The target was an SRPBCC family protein from a Planctomycetaceae bacterium, possibly a single domain of it: MEEQVLTVKASPERVYAFFSRPEQLSQAMASIEHCELLPGGKVRWVLEEKVDQGIRFRGDYIVAYDGDGAEHVSWRSVEGNMRNDGDVWIKSLPGGGSEVRYRESVEPELPITPLMARLIKPLVARELRREIIQFLERVRDHLSN

The starting binder was an antibody Fv: VH: QVQLQESGAEVMKPGASVKISCKATGYTFTDYVMEWMKQRPGGGLEYIGEILPQDGSAYYNEKFKGKATFTADTSSNTAYMQLSSLTSEDSAVYYCARKGILRQYWGQGTTLTVSS VL: DIELTQSPATLSVTPGDSVSLSCRASQSVDDYLHWYQQKSHEPPRLLIKYASTRVSGIPSRFSGSGSGTDFTLSINSVETEDFGMYFCGQNDDVPYTFGGGTKLEIK

The two are predicted to dock like this:
């Protein structure tokens, strides 16, 4: 699980729209092959295949998005080979910007045995953390211009 | 949709071997680990182990090493578990499952009865 | 092996009662603890994943809490369809293990 707090120049309304609209959100995500809107506020994400240390993985999973219309967006994985659960809490700042609290839990179901999974777990966690931080840097740039 | 269909109930004599099948449909068979579980009457579940059909690599719970052997046939999308040297302690329901991080799909169970 | 100890072994309740089921692990499993329901002659059904996340389609009267070694499954206002066996299972480390179960039965 990764938690970060961002300060952005965008209004709370613009921040909420960015995180609640998967097509906008995907512009800050790297390595997306396909994004498909599904009934009931669900989205199918298909990631580009990665091969790392001989392990081949392509994320293909469905996430349900929900929100209160103003201050909180959430998503929870419902099916597929990747846990991706998250929350965004938005607070307006004096002077017109926003504070964004971001929380995400990401875990791939790699096609490996449990003994190999134990060996590579720290490496996978480090790579996922790096990707989340890079995503949030792109978000900060997008929402401060 | 994902379905796992196990082979039918078996009645076996002590000392025999049995091979239980689990046919997978509705997903890419080689992309997911297949797990095997045992449940004796009135008992909890026991994890036997798992196989990755892509390369046949497997993990066995130490309790079941020498008892269970996993194989997978990628041309028929079928996983197999062979149980050897059967005893009355092997009488149970056996499940295959494609367990995932978000959802799990279980076979209907195969009842094995070992009696003399 | 990580041992999961469930208590109580049996809960006898009337529909409408609220109940809590306990699962304790012999060492930390972080949030890699899952709850299952099993009715007679059926495979187990996953109810709660990662200690507290309800699987899609599971009624909101089911909730899970805990992390590390102590976990609780709560059922608010038990319905007649809820009677059966409940198991916890961990997949933090191999071999994966299950608790002995709690039977939820009508009083």
């Amino acid at each position: 699980m990764e938690e970060q707090v961002l300060t952005v120049k965008a209004s709370p309304e613009r921040v909420y729209a960015f995180f609640s609209r998967p097509e906008q959100l995907s512009q800050a995500m790297a390595s997306i092959e396909h994004c498909e809107l599904l009934p009931g506020g669900k989205v199918r994400w298909v990631l580009e295949e990665k091969v790392d240390q001989g392990i081949r993985f392509r994320g293909d999973y469905i996430v349900a998005y929900d929100g209160d219309g103003a201050e909180h967006v959430s998503w929870r994985s419902v099916e597929g080979n990747m846990r991706n659960d998250g929350d965004v809490w938005i607070k307006s700042l004096p002077g017109g910007g926003s504070e964004v609290r971001y929380r995400e839990s990401v875990e791939p179901e790699l096609p490996i045995t449990p003994l190999m999974a134990r060996l590579i777990k720290p490496l996978v966690a480090r790579e996922l953390r790096r990707e989340i931080i890079q995503f949030l840097e792109r978000v900060r740039d997008h929402l401060s211009n | 949709q994902v379905q796992l269909q196990e082979s039918g109930a078996e009645v076996m004599k002590p000392g025999a071997s049995v091979k239980i099948s689990c046919k997978a449909t509705g997903y890419t068979f080689t992309d997911y680990v297949m797990e095997w579980m045992k449940q004796r009457p009135g008992g909890g579940l026991e994890y036997i182990g798992e196989i990755l059909p892509q390369d046949g690599s497997a993990y066995y719970n130490e309790k079941f090493k020498g008892k269970a052997t996993f194989t997978a046939d990628t041309s028929s999308n079928t996983a197999y578990m062979q149980l050897s040297s059967l005893t009355s302690e092997d009488s149970a329901v056996y499940y295959c499952a494609r367990k995932g991080i978000l959802r799990q799909y279980w076979g209907q169970g195969t009842t094995l009865t070992v009696s003399s | 092996d990580i041992e999961l100890t469930q208590s109580p072994a049996t809960l006898s309740v009337t529909p409408g009662d609220s109940v809590s089921l306990s699962c304790r692990a012999s060492q930390s499993v972080d949030d890699y603890l899952h709850w299952y329901q099993q009715k007679s002659h059926e495979p187990p059904r996953l109810l709660i994943k990662y200690a507290s996340t309800r699987v899609s389609g599971i009624p909101s009267r089911f909730s899970g809490s805990g992390s590390g070694t102590d976990f609780t499954l709560s059922i608010n206002s038990v319905e007649t369809e809820d009677f059966g066996m409940y198991f916890c299972g961990q997949n933090d480390d191999v071999p994966y293990t299950f608790g002995g179960g709690t039977k939820l039965e009508i009083k």

Residues marked HC (heavy chain) or LC (light chain) belong to the binder, and unmarked residues to the target; numbering is sequential along each chain. The site comprised strand and loop residues from R76 to D85, a stretch from E107 to T113, and a helix bearing P114, L115, R118 and K121. No binding was measured: every structure and outcome described here is a computed prediction.

## Round 1

The substitutions HC I101Y/L102F placed aromatic rings at neighbouring CDR-H3 positions. HC I101 had packed against M82, R83, E107 and E109, with a backbone hydrogen bond to E109, while HC L102 lay along S77 to G80, M82 and R83. The variant ranked lower than the starting design, which remained the incumbent. No reliable binding arrangement emerged. The rings may have crowded this closely fitted loop, although their effects could not be separated.

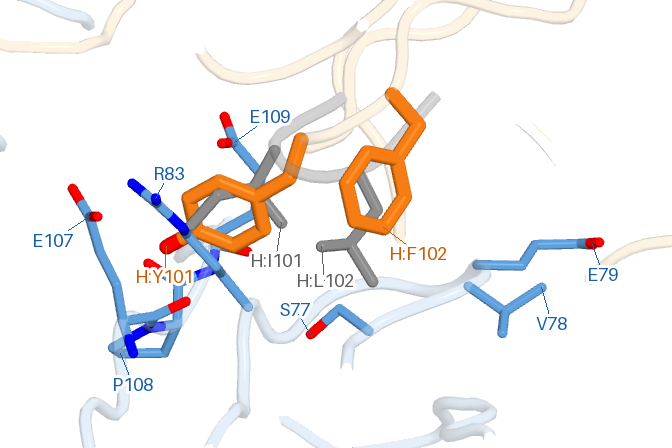
HC I101Y/L102F near S77 to E79, R83 and E107 to E109, with old side chains gray, new ones orange and target residues blue, as in all close-ups. Dashes in these pictures mark polar contacts in a single prediction; the text counts only contacts that most of the models share.

## Round 2

In HC E50M/I101N, a CDR-H2 glutamate resting on P114 became methionine, and the isoleucine contacting M82, R83, E107 and E109 became asparagine. The pair was predicted to be severely damaging and was discarded. The model could not place the Fv with confidence. Loss of the glutamate's charge or of the isoleucine's nonpolar surface could have been responsible.

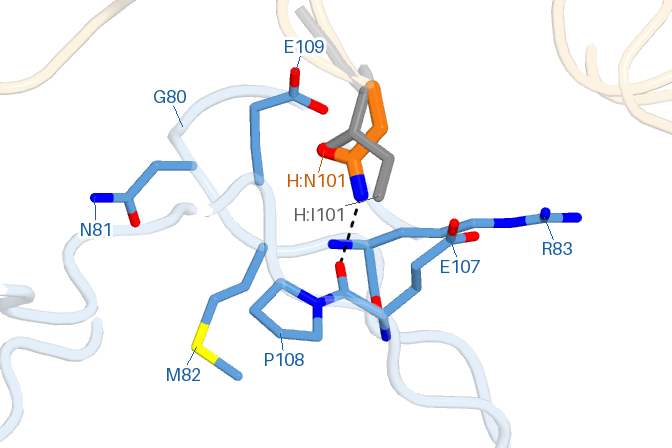
HC I101N beside G80 to R83 and E107 to E109.

## Round 3

HC Y32R exchanged a CDR-H1 tyrosine that packed against N81 for a long, positively charged side chain. It ranked higher and became the incumbent. The arginine lay against E109 and formed a salt bridge with it. This charge pairing probably explained the gain, outweighing the lost contacts of HC I101 with E107 and of HC L102 with M82.

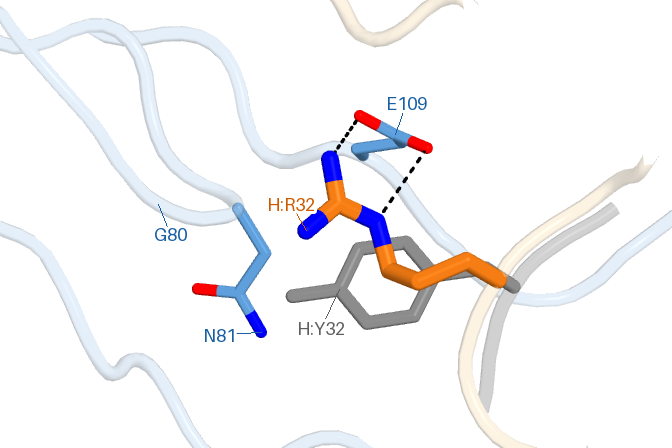
HC Y32R with G80, N81 and E109.

## Round 4

HC S57I/R103N altered a CDR-H2 serine that only grazed T113 and a CDR-H3 arginine that formed a salt bridge with E79 and a hydrogen bond to the V78 backbone. The combination was predicted to be tolerated, with no clear gain, so the incumbent stayed. HC I57 packed against T113, HC N103 hydrogen-bonded to both V78 and E79, and HC I101 gained contact with N81 and E107. A neutral hydrogen-bond donor may have sufficed beside E79, or the added packing may have offset the lost salt bridge.

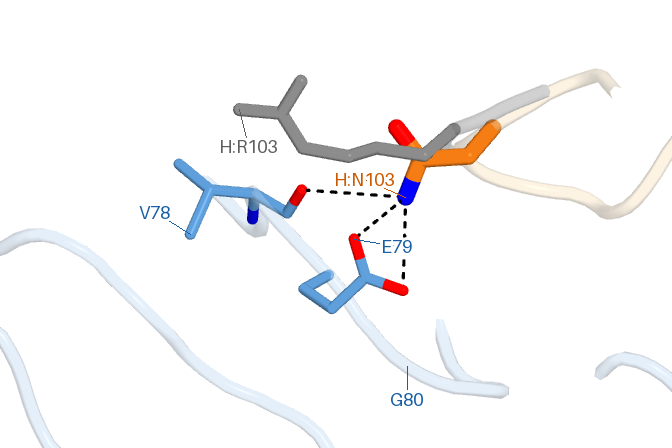
HC R103N alongside V78, E79 and G80.

## Round 5

HC I101H introduced a polar ring where isoleucine touched M82, R83 and E109. The variant ranked about level with the incumbent and was not adopted. Histidine lay instead against V78, E79 and G80, hydrogen-bonding to the backbone of the latter two, while its own backbone still bonded to E109. HC R32 gained contact with N81 and LC T53 with R76, but HC L102 lost V78. One set of interactions had apparently been traded for another of similar value.

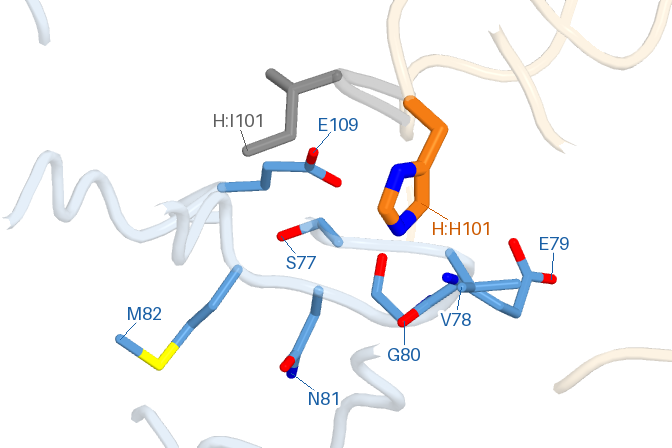
HC I101H with S77 to M82 and E109.

## Round 6

HC R32Y/I101F restored tyrosine in place of the arginine paired with E109, and put phenylalanine at the position contacting M82, R83 and E109. This design ranked far lower and was dropped. Its modelled placement was uncertain. Since tyrosine had been compatible with the starting complex, the phenylalanine was suspect, perhaps compounded by loss of the salt bridge.

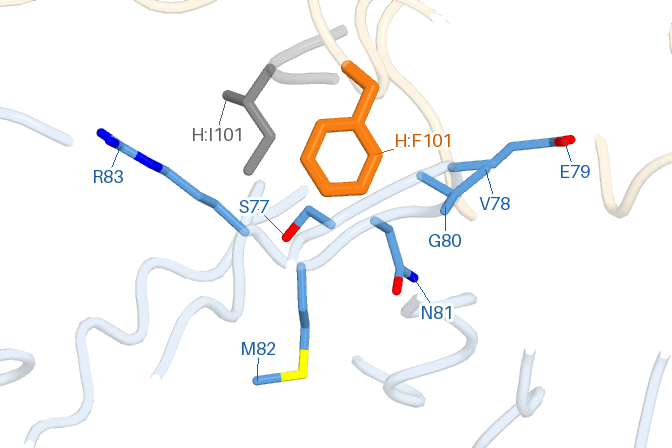
HC I101F near target residues S77 to R83.

## Round 7

HC G100S/LC V94I enlarged a CDR-H3 glycine in marginal contact with E109 and a CDR-L3 valine that packed on P114. Predicted to be advantageous, both substitutions were carried forward. The serine still only brushed E109, whereas LC I94 reached P114, L115 and R118 and made a backbone hydrogen bond to R118. HC R32 gained contact with N81, and HC L102 withdrew from S77 to E79. Fuller nonpolar coverage of the helix was a plausible explanation, but serine might also have restrained CDR-H3, and neither was tested alone.

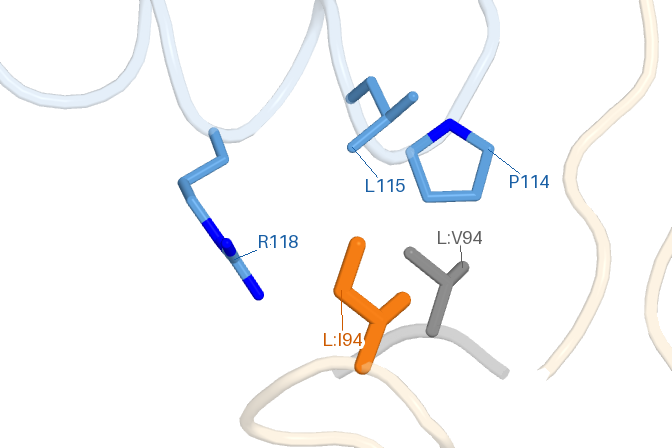
LC V94I at P114, L115 and R118.

## Round 8

HC E50I/LC I94E swapped the chemistry of two residues facing P114, the latter also touching L115 and R118. The result ranked far below the incumbent and was not kept. No dependable complex was obtained. Despite the nearby R118, glutamate may have been poorly suited to the nonpolar surface of P114 and L115. Alternatively, as in round 2, the interface may have needed HC E50.

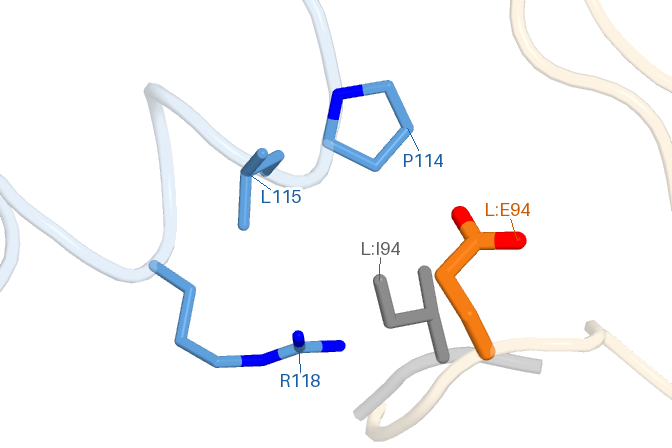
LC I94E with P114, L115 and R118.

## Round 9

HC R32Y/LC I94L replaced the arginine, which now engaged the G80 backbone and N81 as well as E109, and the isoleucine lying against P114, L115 and R118. The predicted effect was strongly harmful, and the incumbent was retained. The Fv had no well-defined position on the target. Leucine branches farther from the backbone than valine or isoleucine and may have fitted the helix poorly, but the arginine's interactions were removed at the same time.

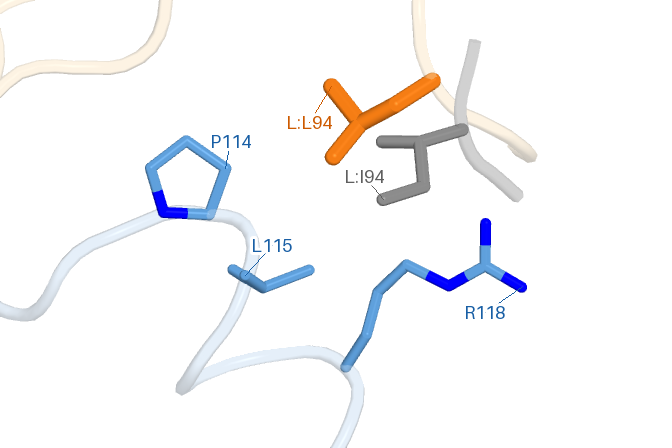
LC I94L beside P114, L115 and R118.

## Round 10

Two tyrosines were replaced in HC Y105L/LC Y50A: the first had hydrogen-bonded to E79, and the second, in CDR-L2, had packed against R83. The variant ranked much lower and was set aside. Its contacts could not be assigned reliably. Leucine lacks a hydroxyl for E79 and alanine offers R83 little surface, so either loss could have mattered.

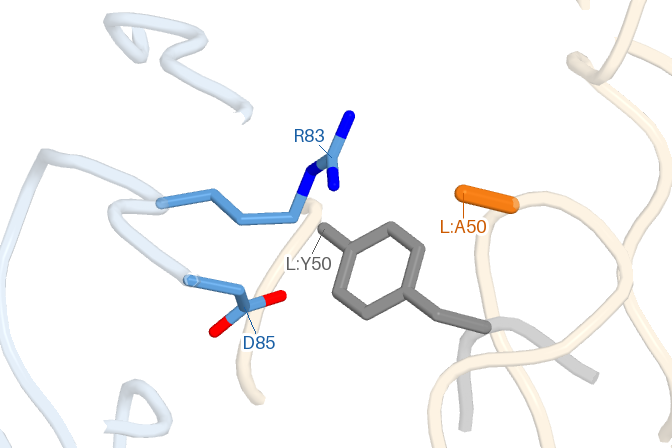
LC Y50A near R83 and D85.

## Round 11

HC L52Y/LC K49L changed a CDR-H2 leucine resting on P111 and a framework lysine hydrogen-bonded to the S77 backbone. Together they were predicted to be highly damaging, leaving the incumbent in place. The model did not settle on a credible arrangement. Tyrosine may have been too large beside P111, and leucine could not reproduce the lysine's hydrogen bond.

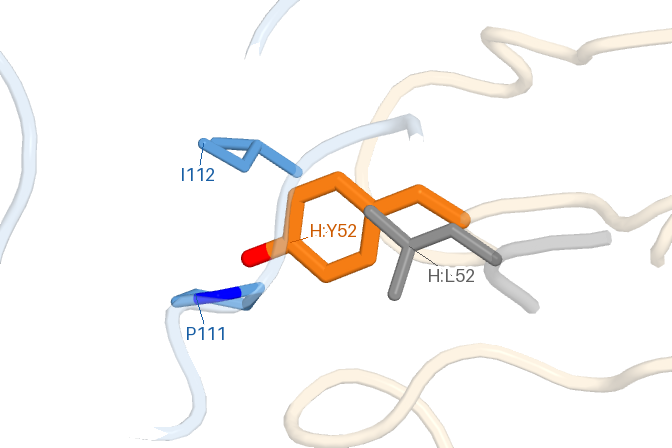
HC L52Y next to P111 and I112.

## Round 12

HC R32N/V33T put small polar residues into CDR-H1, replacing the arginine that engaged G80, N81 and E109 and a valine that scarcely reached I112. The pair was predicted to be helpful and became the new incumbent. Asparagine made only marginal contact with E109, threonine likewise with I112, and HC Y59 lost its packing on L115. The contacts did not explain the improvement, but the salt bridge from round 3 was evidently dispensable in this setting.

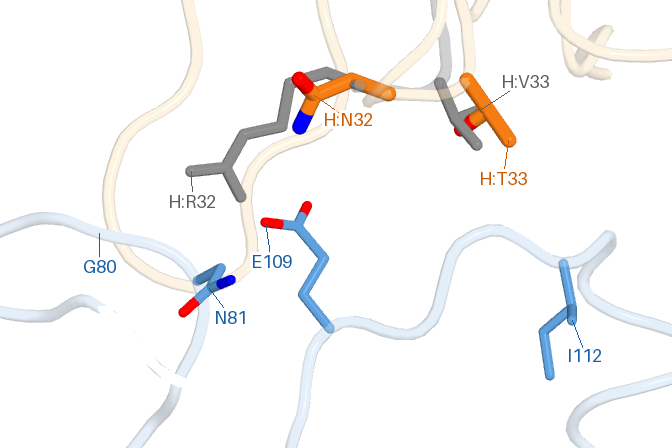
HC R32N/V33T with G80, N81, E109 and I112.

## Round 13

HC I101F/LC Y50N altered two residues that packed against R83, the isoleucine also touching M82 and E109. The design ranked lower and was not carried forward. Phenylalanine packed on S77, M82 and R83 and kept the backbone bond to E109, and asparagine still touched R83. However, the light chain lost its hydrogen bonds from LC K49 to S77 and from LC I94 to R118, along with the contact between LC T53 and R76. This suggested that the pair had shifted the light chain's seating.

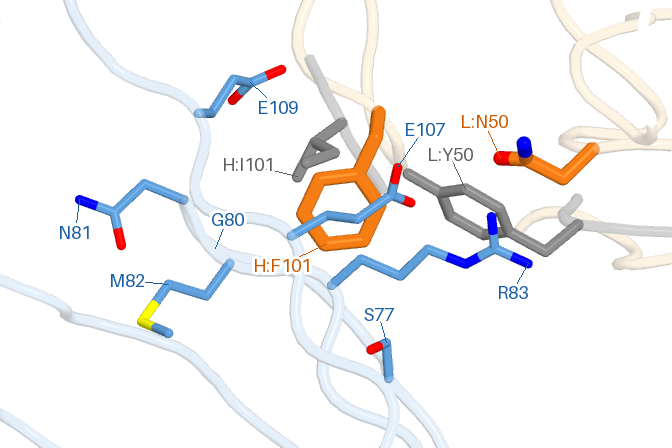
HC I101F/LC Y50N among S77, G80 to R83, E107 and E109.

## Round 14

HC I101M/L102F replaced the isoleucine contacting M82, R83 and E109 and the leucine that by then packed only on V78. The substitutions were predicted to be harmful, and the incumbent stood. Methionine gained E107 and preserved the backbone bond to E109 but lost M82. Phenylalanine made no stable target contact, and LC T53 lost R76. As in round 1, a ring at HC 102 may have fitted badly, although it was never tested alone.

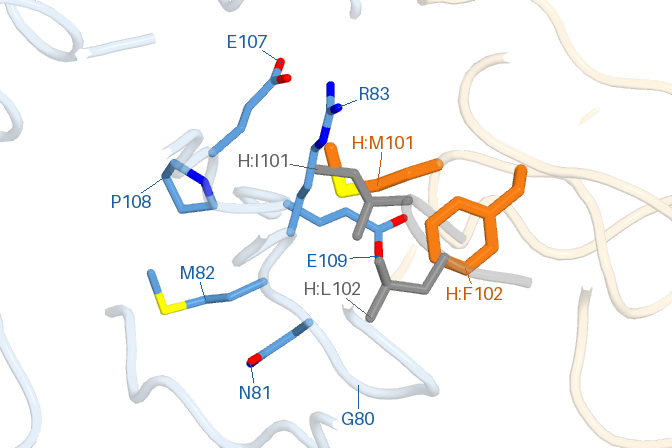
HC I101M/L102F near G80 to R83 and E107 to E109.

## Overall design and target preferences

The best design, from round 12, carried HC Y32N/V33T/G100S and LC V94I. It ranked far higher than the start and had a confidently predicted interface.

Its sequence was: VH: QVQLQESGAEVMKPGASVKISCKATGYTFTDNTMEWMKQRPGGGLEYIGEILPQDGSAYYNEKFKGKATFTADTSSNTAYMQLSSLTSEDSAVYYCARKSILRQYWGQGTTLTVSS VL: DIELTQSPATLSVTPGDSVSLSCRASQSVDDYLHWYQQKSHEPPRLLIKYASTRVSGIPSRFSGSGSGTDFTLSINSVETEDFGMYFCGQNDDIPYTFGGGTKLEIK

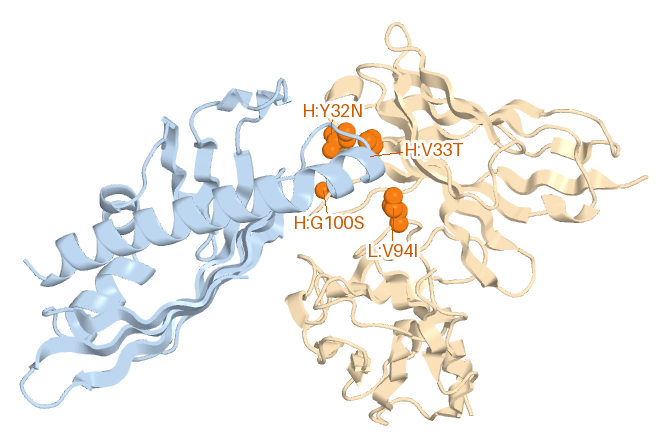
The whole final complex, with the target pale blue, the binder pale orange and side chains that differ from the start as orange spheres.

On the helix side, the predictions favored a branched nonpolar residue at LC 94, with isoleucine covering P114, L115 and R118, and an acidic LC D93 paired with R118. HC E50 and HC Y59 packed on P114, and HC L52 on P111. At the centre, they favored aliphatic HC I101 against M82 and R83, though histidine was tolerated, and HC L102 against V78, with the backbone of HC S100 and HC I101 hydrogen-bonding to E109. R83 was met by the charge of LC D31 and the ring of LC Y50, while HC Y105, LC Y32 and LC K49 supplied hydrogen bonds to E79, E107 and the S77 backbone, respectively. Small polar residues at HC 32 and 33 were preferred as a pair.

The predictions argued against phenylalanine or tyrosine at HC 101, phenylalanine at HC 102, nonpolar replacements for HC E50, and glutamate or leucine at LC 94. Replacing HC L52, HC Y105, LC K49 or LC Y50 also accompanied lower rankings. All of these cautions came from paired substitutions, so they applied most firmly to the combinations tested.